Q: The target is a MarR family protein from Paenibacillus: MTSSDSSSGYGELSGQDLLHQLFKINHLLQRQFEMGLVSYGLPEQLTGPRLRVLLEISAAGKIRMNELAKNLGIKARTVTQFVDALEKDHFIVRTPDASDRRATILQLTDTAKSLMERAEEVMGEISDKLLERLTLEQRNQLLDILWQLDSNRTEFSTNDE

The starting minibinder is: SSEEERRRERKRELLESYFAKQEQINQLFLRISGASPEERARLYRQIFEIWDEQLEILDALFQ

Here is the predicted structure of the unmutated complex.
Amino acid sequence: MTSSDSSSGYGELSGQDLLHQLFKINHLLQRQFEMGLVSYGLPEQLTGPRLRVLLEISAAGKIRMNELAKNLGIKARTVTQFVDALEKDHFIVRTPDASDRRATILQLTDTAKSLMERAEEVMGEISDKLLERLTLEQRNQLLDILWQLDSNRTEFSTNDE
Amino acid sequence: SSEEERRRERKRELLESYFAKQEQINQLFLRISGASPEERARLYRQIFEIWDEQLEILDALFQ
């Protein structure tokens, strides 16, 4: 079918091609960001998924384990492993949720909060390097585009139709 | 058609592989803490190799 021939898109990106590039760029940026964290010499506990856990707890102040897993898009069992490791290192305090005996409330320790200040400085430096080819106007345009994508609630029919 | 069915099965397999590799990466990160500098370097090399494999899977998914 001639309309499905990718060559007919002469220099033009289809919606599928655009999403492909977006997913690839996102994957590559995450890889480069992690390499930056390693090269800046942060404590090894403050890299990779552990850092993402700490950032999410920091932003929330207090957060339930299942909500943390949902926000990170990581399996609950795997998030628990990272939380256990961080608790062992004294970065996280875990307390039971009084309203739900199966739920756990997570908070950062003061030690973790202090270390996170340095981590955030390093993240800022890495982010500046990764985005240095973009002008401020281009960054604002990108942010607006991302907000439009985030606010689009197109749901594909599965069980309700 | 059986060709469409094979394509859907291949894409499903690619997605399963992608997420299995993501879990492998997570498990390697769990080992970083407490590892020697030489062990950490090896673990990061493994992580980045798997990330490169995931990038190839992304390319295949859009074909």

A: The structures and binding effects described here are all computed, and none has been tested experimentally.

Q: Is N26L+L58I something I'd regret ordering, binding-wise?

A: No, predicted binding improves, and this becomes the parent for the next round. In binder helix 1, Asn26 lies against target Thr78 and Phe82. Leu26 keeps both and adds Pro49 and Ile74, a largely nonpolar patch that plausibly suits leucine. In helix 2, Ile58 meets target His27, as Leu58 does. Binder Phe29 trades target Gly48 for Thr47, and it and Leu30 lose backbone hydrogen bonds with target Arg50. This round can't apportion credit between the substitutions.

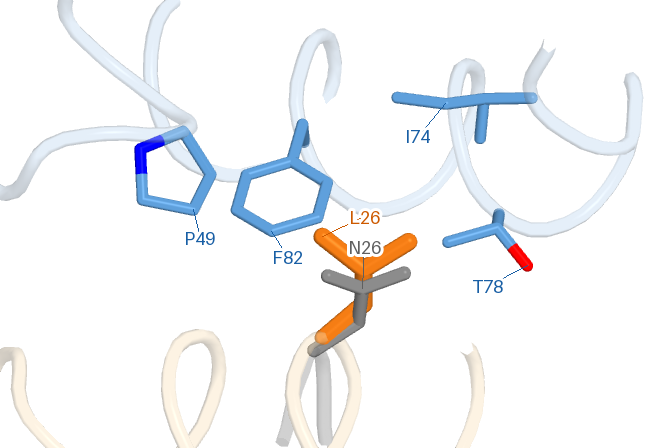
N26L is shown with the old side chain gray, the new one orange, and target Pro49, Ile74, Thr78 and Phe82 blue. Only one of the repeated predictions is pictured each time, with dashes for its possible hydrogen bonds; a bond that most other predictions lack is treated as absent in the text.

Q: Does F29W help or hurt?

A: It helps in the predictions and is kept. Binder Phe29 rests on target Glu34, Thr47 and Pro49, whereas Trp29 covers Thr47, Gly48, Pro49 and Phe82. The broader ring may fit this junction of loop and helix better. Binder Phe48 picks up target Glu34, and binder Trp51 gains contact with Gln30 and a hydrogen bond to His27. Binder Glu23 and Gln27 let go of target Thr78 and Gln81, respectively.

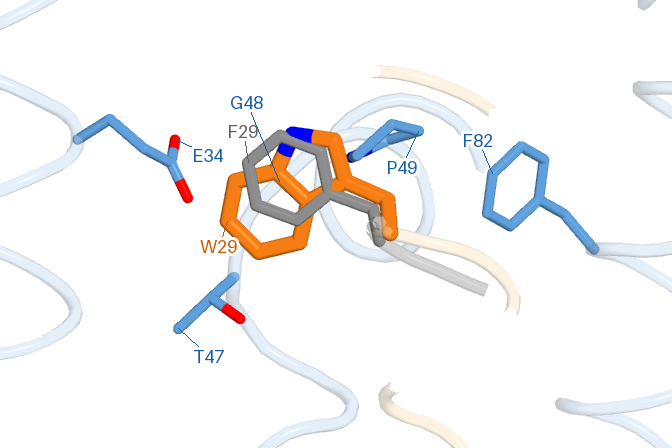
F29W is shown with target Glu34, Thr47, Gly48, Pro49 and Phe82.

Q: Should I expect D59E to leave binding intact, or change it?

A: Expect a change for the worse, so the parent stands. In helix 2, either acid forms a hydrogen bond with target His20 and a salt bridge with Lys24, but only Asp59 also nestles against that lysine. With the charge unchanged, the longer side chain seems to fit less snugly.

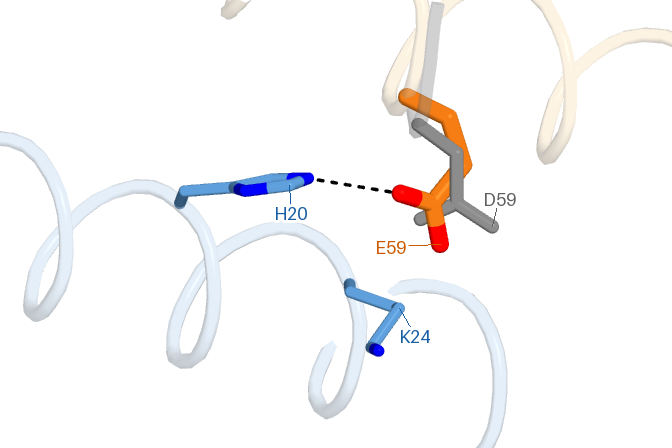
D59E is shown with target His20 and Lys24.

Q: Suppose I introduce R40K. What happens to binding?

A: Predicted binding stays about the same, and Arg40 remains. Lysine preserves the salt bridge from helix 2 to target loop residue Glu44, though it loses arginine's packing there. Backbone hydrogen bonds appear from binder Trp29 and Leu30 to target Arg50, and from binder Gly34 to Glu44, without a clear net benefit. Either positive side chain appears adequate.

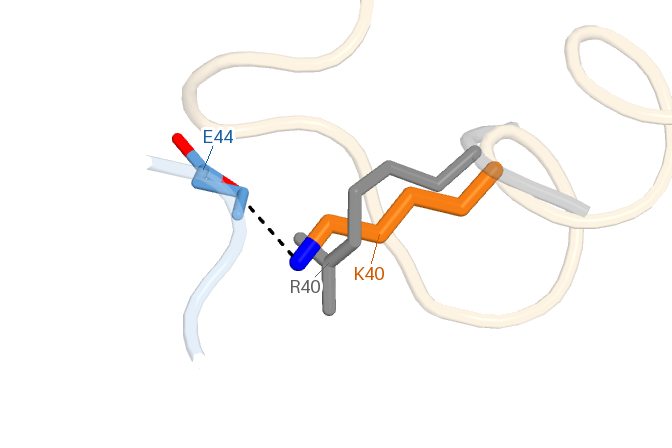
R40K is shown with target Glu44.

Q: Would I regret ordering L55G?

A: No, modelled binding improves, and Gly55 joins the parent. Leu55, in helix 2, leans on target Lys24 and His27, while glycine makes backbone hydrogen bonds with both. Binder Ile58 now reaches Lys24 and binder Trp29 gains a backbone hydrogen bond with target Arg50, though binder Arg40 loses its packing against Glu44. Glycine usually destabilizes helices, but removing bulk here may let the two proteins sit closer.

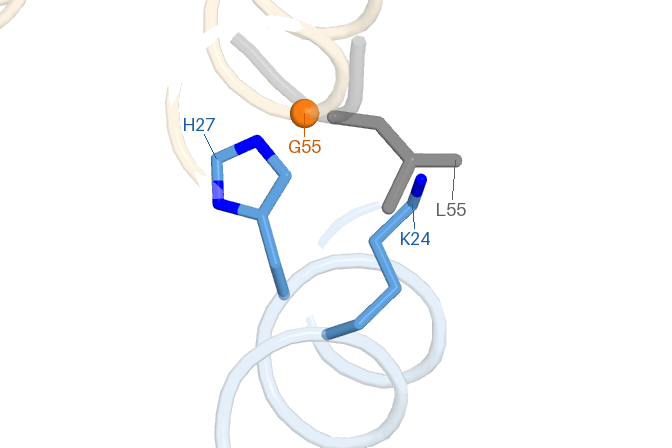
L55G is shown with target Lys24 and His27.

Q: Does W29Q help or hurt?

A: It hurts predicted binding badly, so Trp29 stays. Gln29 retains target Pro49 and the backbone hydrogen bond with Arg50, but gives up Thr47, Gly48 and Phe82. Binder Trp51 also loses its hydrogen bond to the backbone of target His27. A flexible polar side chain apparently can't replace the ring's broad surface.

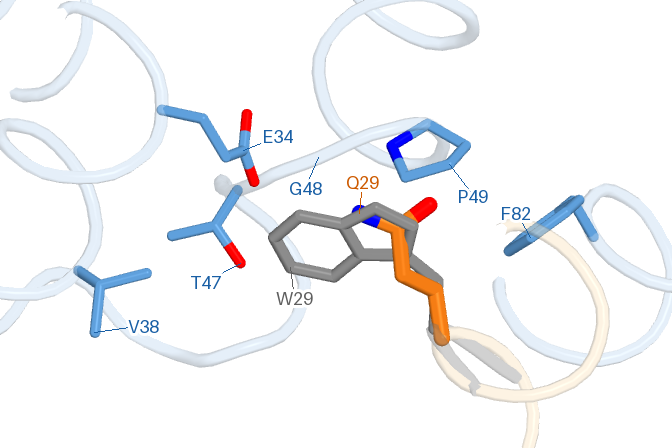
W29Q is shown with target Glu34, Val38, Thr47, Gly48, Pro49 and Phe82.

Q: Would F48L+I58Y leave binding intact, or change it?

A: The predicted change is much for the worse, and the pair is dropped. In the parent's helix 2, Phe48 lies across target Arg31, Glu34 and Met35, and Ile58 meets Lys24 and His27. The variant can't be placed reliably, so its contacts are unknown. Leucine might underfill one site, or tyrosine crowd the other.

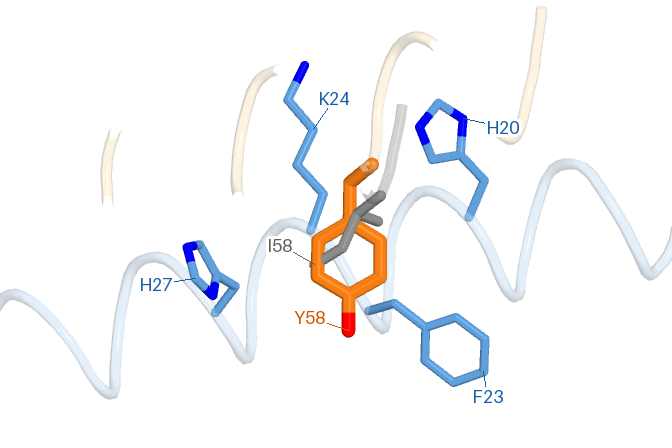
I58Y is shown with target His20, Phe23, Lys24 and His27.

Q: What happens to binding if I introduce L30Y+Q54Y?

A: Computed binding falls sharply, and the parent stands. Binder Leu30 sits against target Gln81 and Phe82 and has a backbone hydrogen bond with Arg50, while binder Gln54, on helix 2, touches His27. Either tyrosine could be too bulky, but there is no trustworthy bound structure to show it.

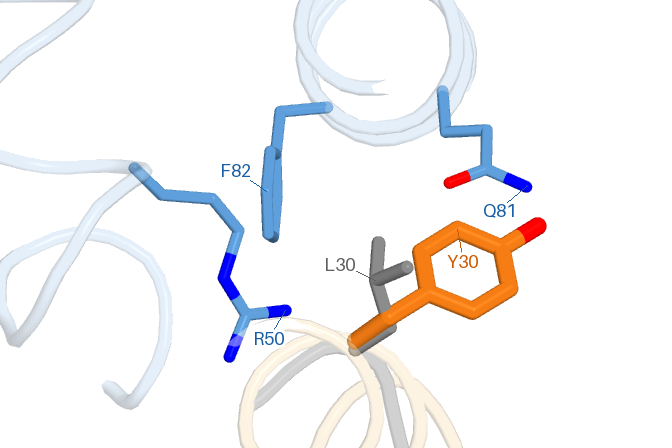
L30Y is shown with target Arg50, Gln81 and Phe82.

Q: Is F48L+D59F an order I'd regret?

A: Probably; predicted binding gets far worse, so neither is kept. The pair removes the ring facing target Arg31, Glu34 and Met35, along with the acid that engages His20 and Lys24. How the variant would sit is uncertain. Both pairs containing F48L fare badly, which casts suspicion on it without isolating its effect.

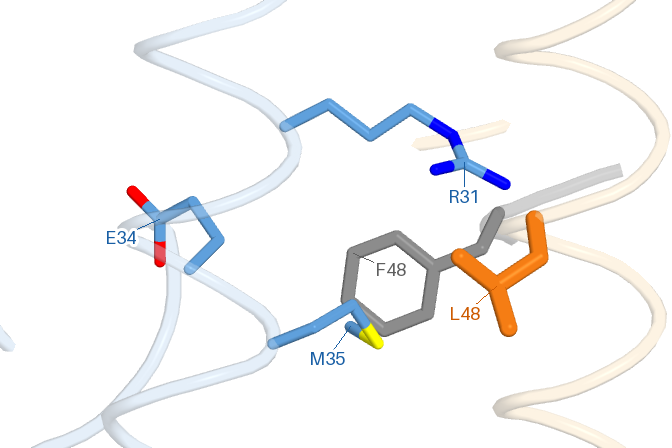
F48L is shown with target Arg31, Glu34 and Met35.

Q: Does W29T+F62E help or hurt?

A: It hurts greatly in the predictions and is set aside. The parent's Trp29 covers the target patch around Pro49, while its Phe62, near the end of helix 2, lies among target Gln16, Leu19, His20 and Phe23. No dependable arrangement emerges for the variant, but replacing both aromatics with polar residues probably sacrifices packing on both binder helices.

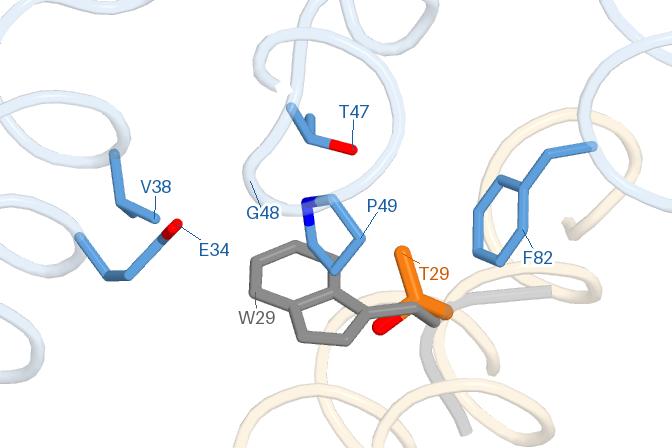
W29T is shown with target Glu34, Val38, Thr47, Gly48, Pro49 and Phe82.

Q: Should I expect Y44I to change binding?

A: Expect it to leave binding roughly intact; the parent keeps Tyr44. Tyrosine and isoleucine at this helix 2 position both touch target Val38, suggesting that a nonpolar contact is enough, with or without a ring.

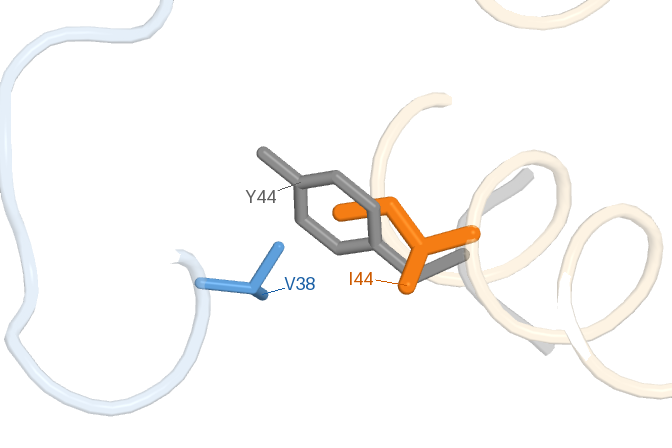
Y44I is shown with target Val38.

Q: Say I introduce I58L. What happens?

A: Predicted binding decreases, so Ile58 stays. Restoring the original leucine preserves contact with target His27 but loses Lys24. The two side chains are the same size, so branching seems to matter. This isolates a benefit of isoleucine, at least with Gly55 present.

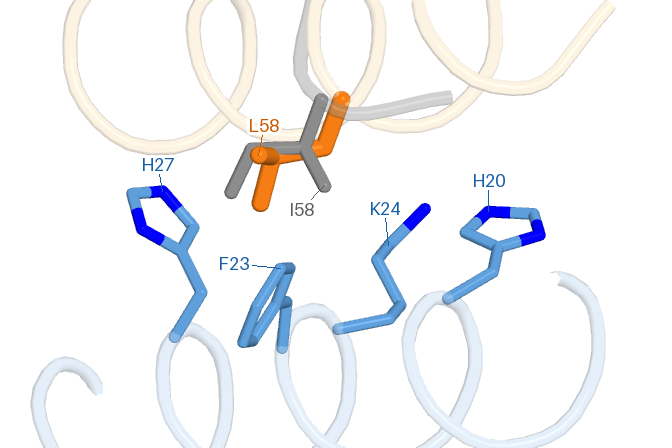
I58L is shown with target His20, Phe23, Lys24 and His27.

Q: Would I regret ordering L30Y+F62D?

A: Probably; modelled binding is far worse, and the parent is unchanged. Tyrosine adds bulk where binder Leu30 meets target Gln81 and Phe82, and aspartate puts a charge where binder Phe62 meets the nonpolar Leu19 and Phe23. Either could be responsible, and the variant's placement is too uncertain to supply new contacts.

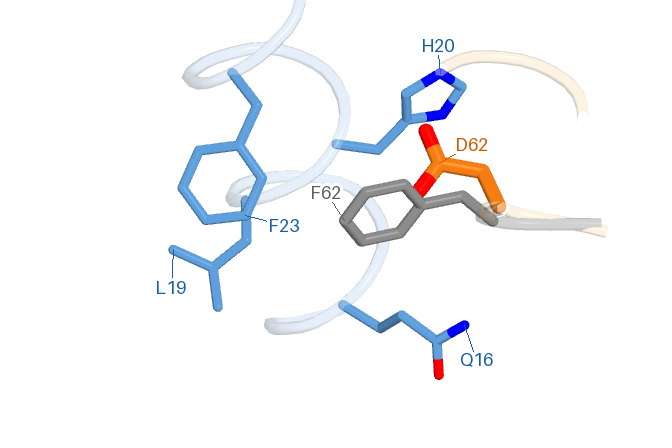
F62D is shown with target Gln16, Leu19, His20 and Phe23, with the variant overlaid on the parent's pose.

Q: Does I58E help or hurt?

A: It hurts computed binding severely and is dropped. Where Ile58 fits against target Lys24 and His27, Glu58 only grazes His20, Phe23 and His27. Binder Trp51 loses its hydrogen bond to the His27 backbone, binder Gln54 its contact with His27, and binder Gly55 its backbone hydrogen bond with Lys24. Despite the nearby lysine, this site seems to reward nonpolar fit over negative charge.

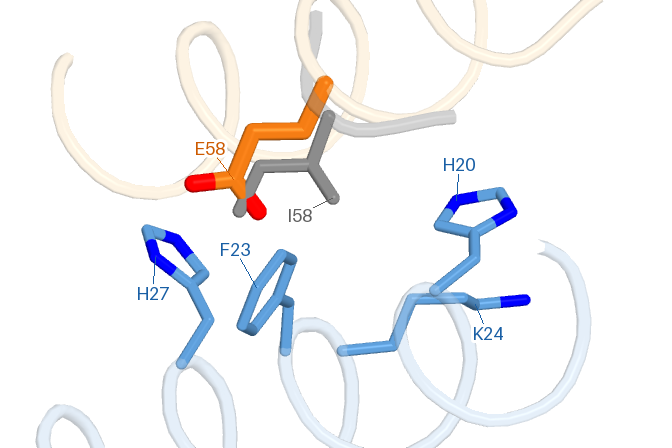
I58E is shown with target His20, Phe23, Lys24 and His27.

Q: Would F62Q leave binding intact, or change it?

A: It changes predicted binding much for the worse, so Phe62 remains. Gln62 hydrogen-bonds to target Asp17 and His20 and still rests on His20, but loses Gln16, Leu19 and Phe23. Binder Gly55 loses its backbone hydrogen bond with target His27, and binder Asp59 its hydrogen bond to His20 and packing against Lys24. The new polar bonds apparently can't repay the lost hydrophobic contact.

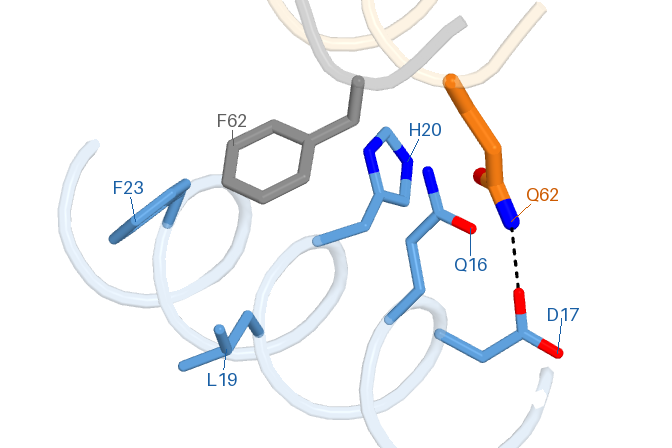
F62Q is shown with target Gln16, Asp17, Leu19, His20 and Phe23.

Q: What happens to binding with I58V+F62I?

A: Predicted binding drops steeply, and the parent stands. Val58 only brushes target His27, and Ile62 engages just His20, through packing and a backbone hydrogen bond. Binder Gly55 loses its backbone hydrogen bond with target Lys24, while binder Asp59 loses its His20 hydrogen bond and Lys24 salt bridge. Both replacements are nonpolar but smaller, so reach probably matters, though their effects aren't separated.

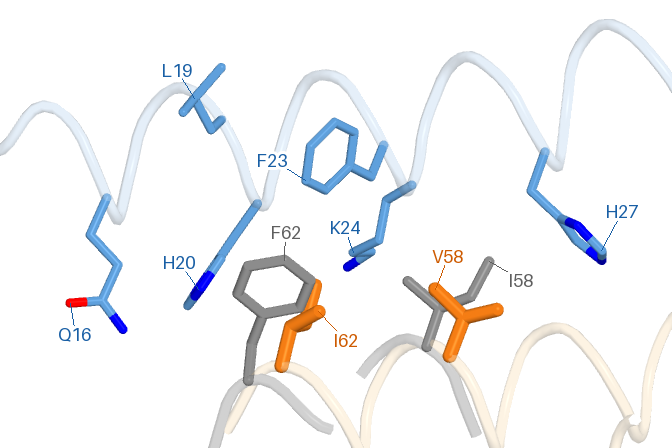
I58V+F62I is shown with target Gln16, Leu19, His20, Phe23, Lys24 and His27.

Q: Which design comes out best overall?

A: The one carrying N26L+F29W+L55G+L58I. Its predicted binding is far better than the starting design's, and its interface is modelled with confidence.

Its sequence is: SSEEERRRERKRELLESYFAKQEQILQLWLRISGASPEERARLYRQIFEIWDEQGEIIDALFQ

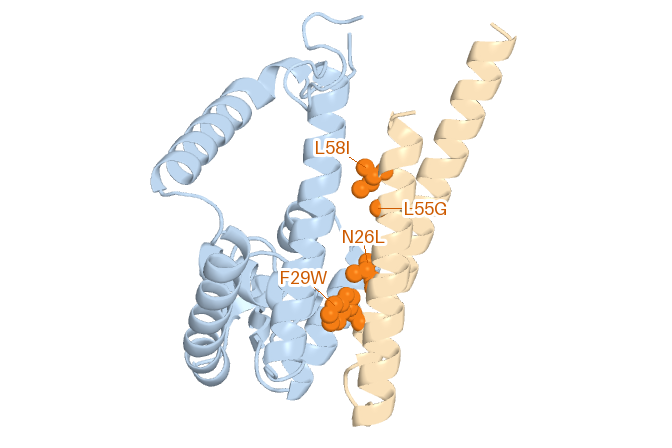
The final complex is shown with the target pale blue, the binder pale orange, and side chains that differ from the start as orange spheres.

Q: What does this target want from a binder?

A: The predictions favor well-fitted nonpolar side chains on both binder helices. The clearest cases are Trp29 over target Thr47, Gly48, Pro49 and Phe82, Ile58 against Lys24 and His27, and Phe62 beside Leu19 and Phe23. They also favor glycine over leucine at binder position 55, and the shorter acid, aspartate, at 59.

Binder Leu26, Leu30 and Phe48 look useful, but the evidence comes from paired substitutions. Binder Trp51, spanning target His27 to Glu34, and Asp52, salt-bridged to Arg31, are supported by their modelled contacts alone. Binder position 40 tolerates lysine, and 44 tolerates isoleucine.

The predictions argue against polar replacements at binder positions 29, 58 and 62, against shrinking 58 and 62 together, and, less certainly, against tyrosine at 30 or leucine at 48.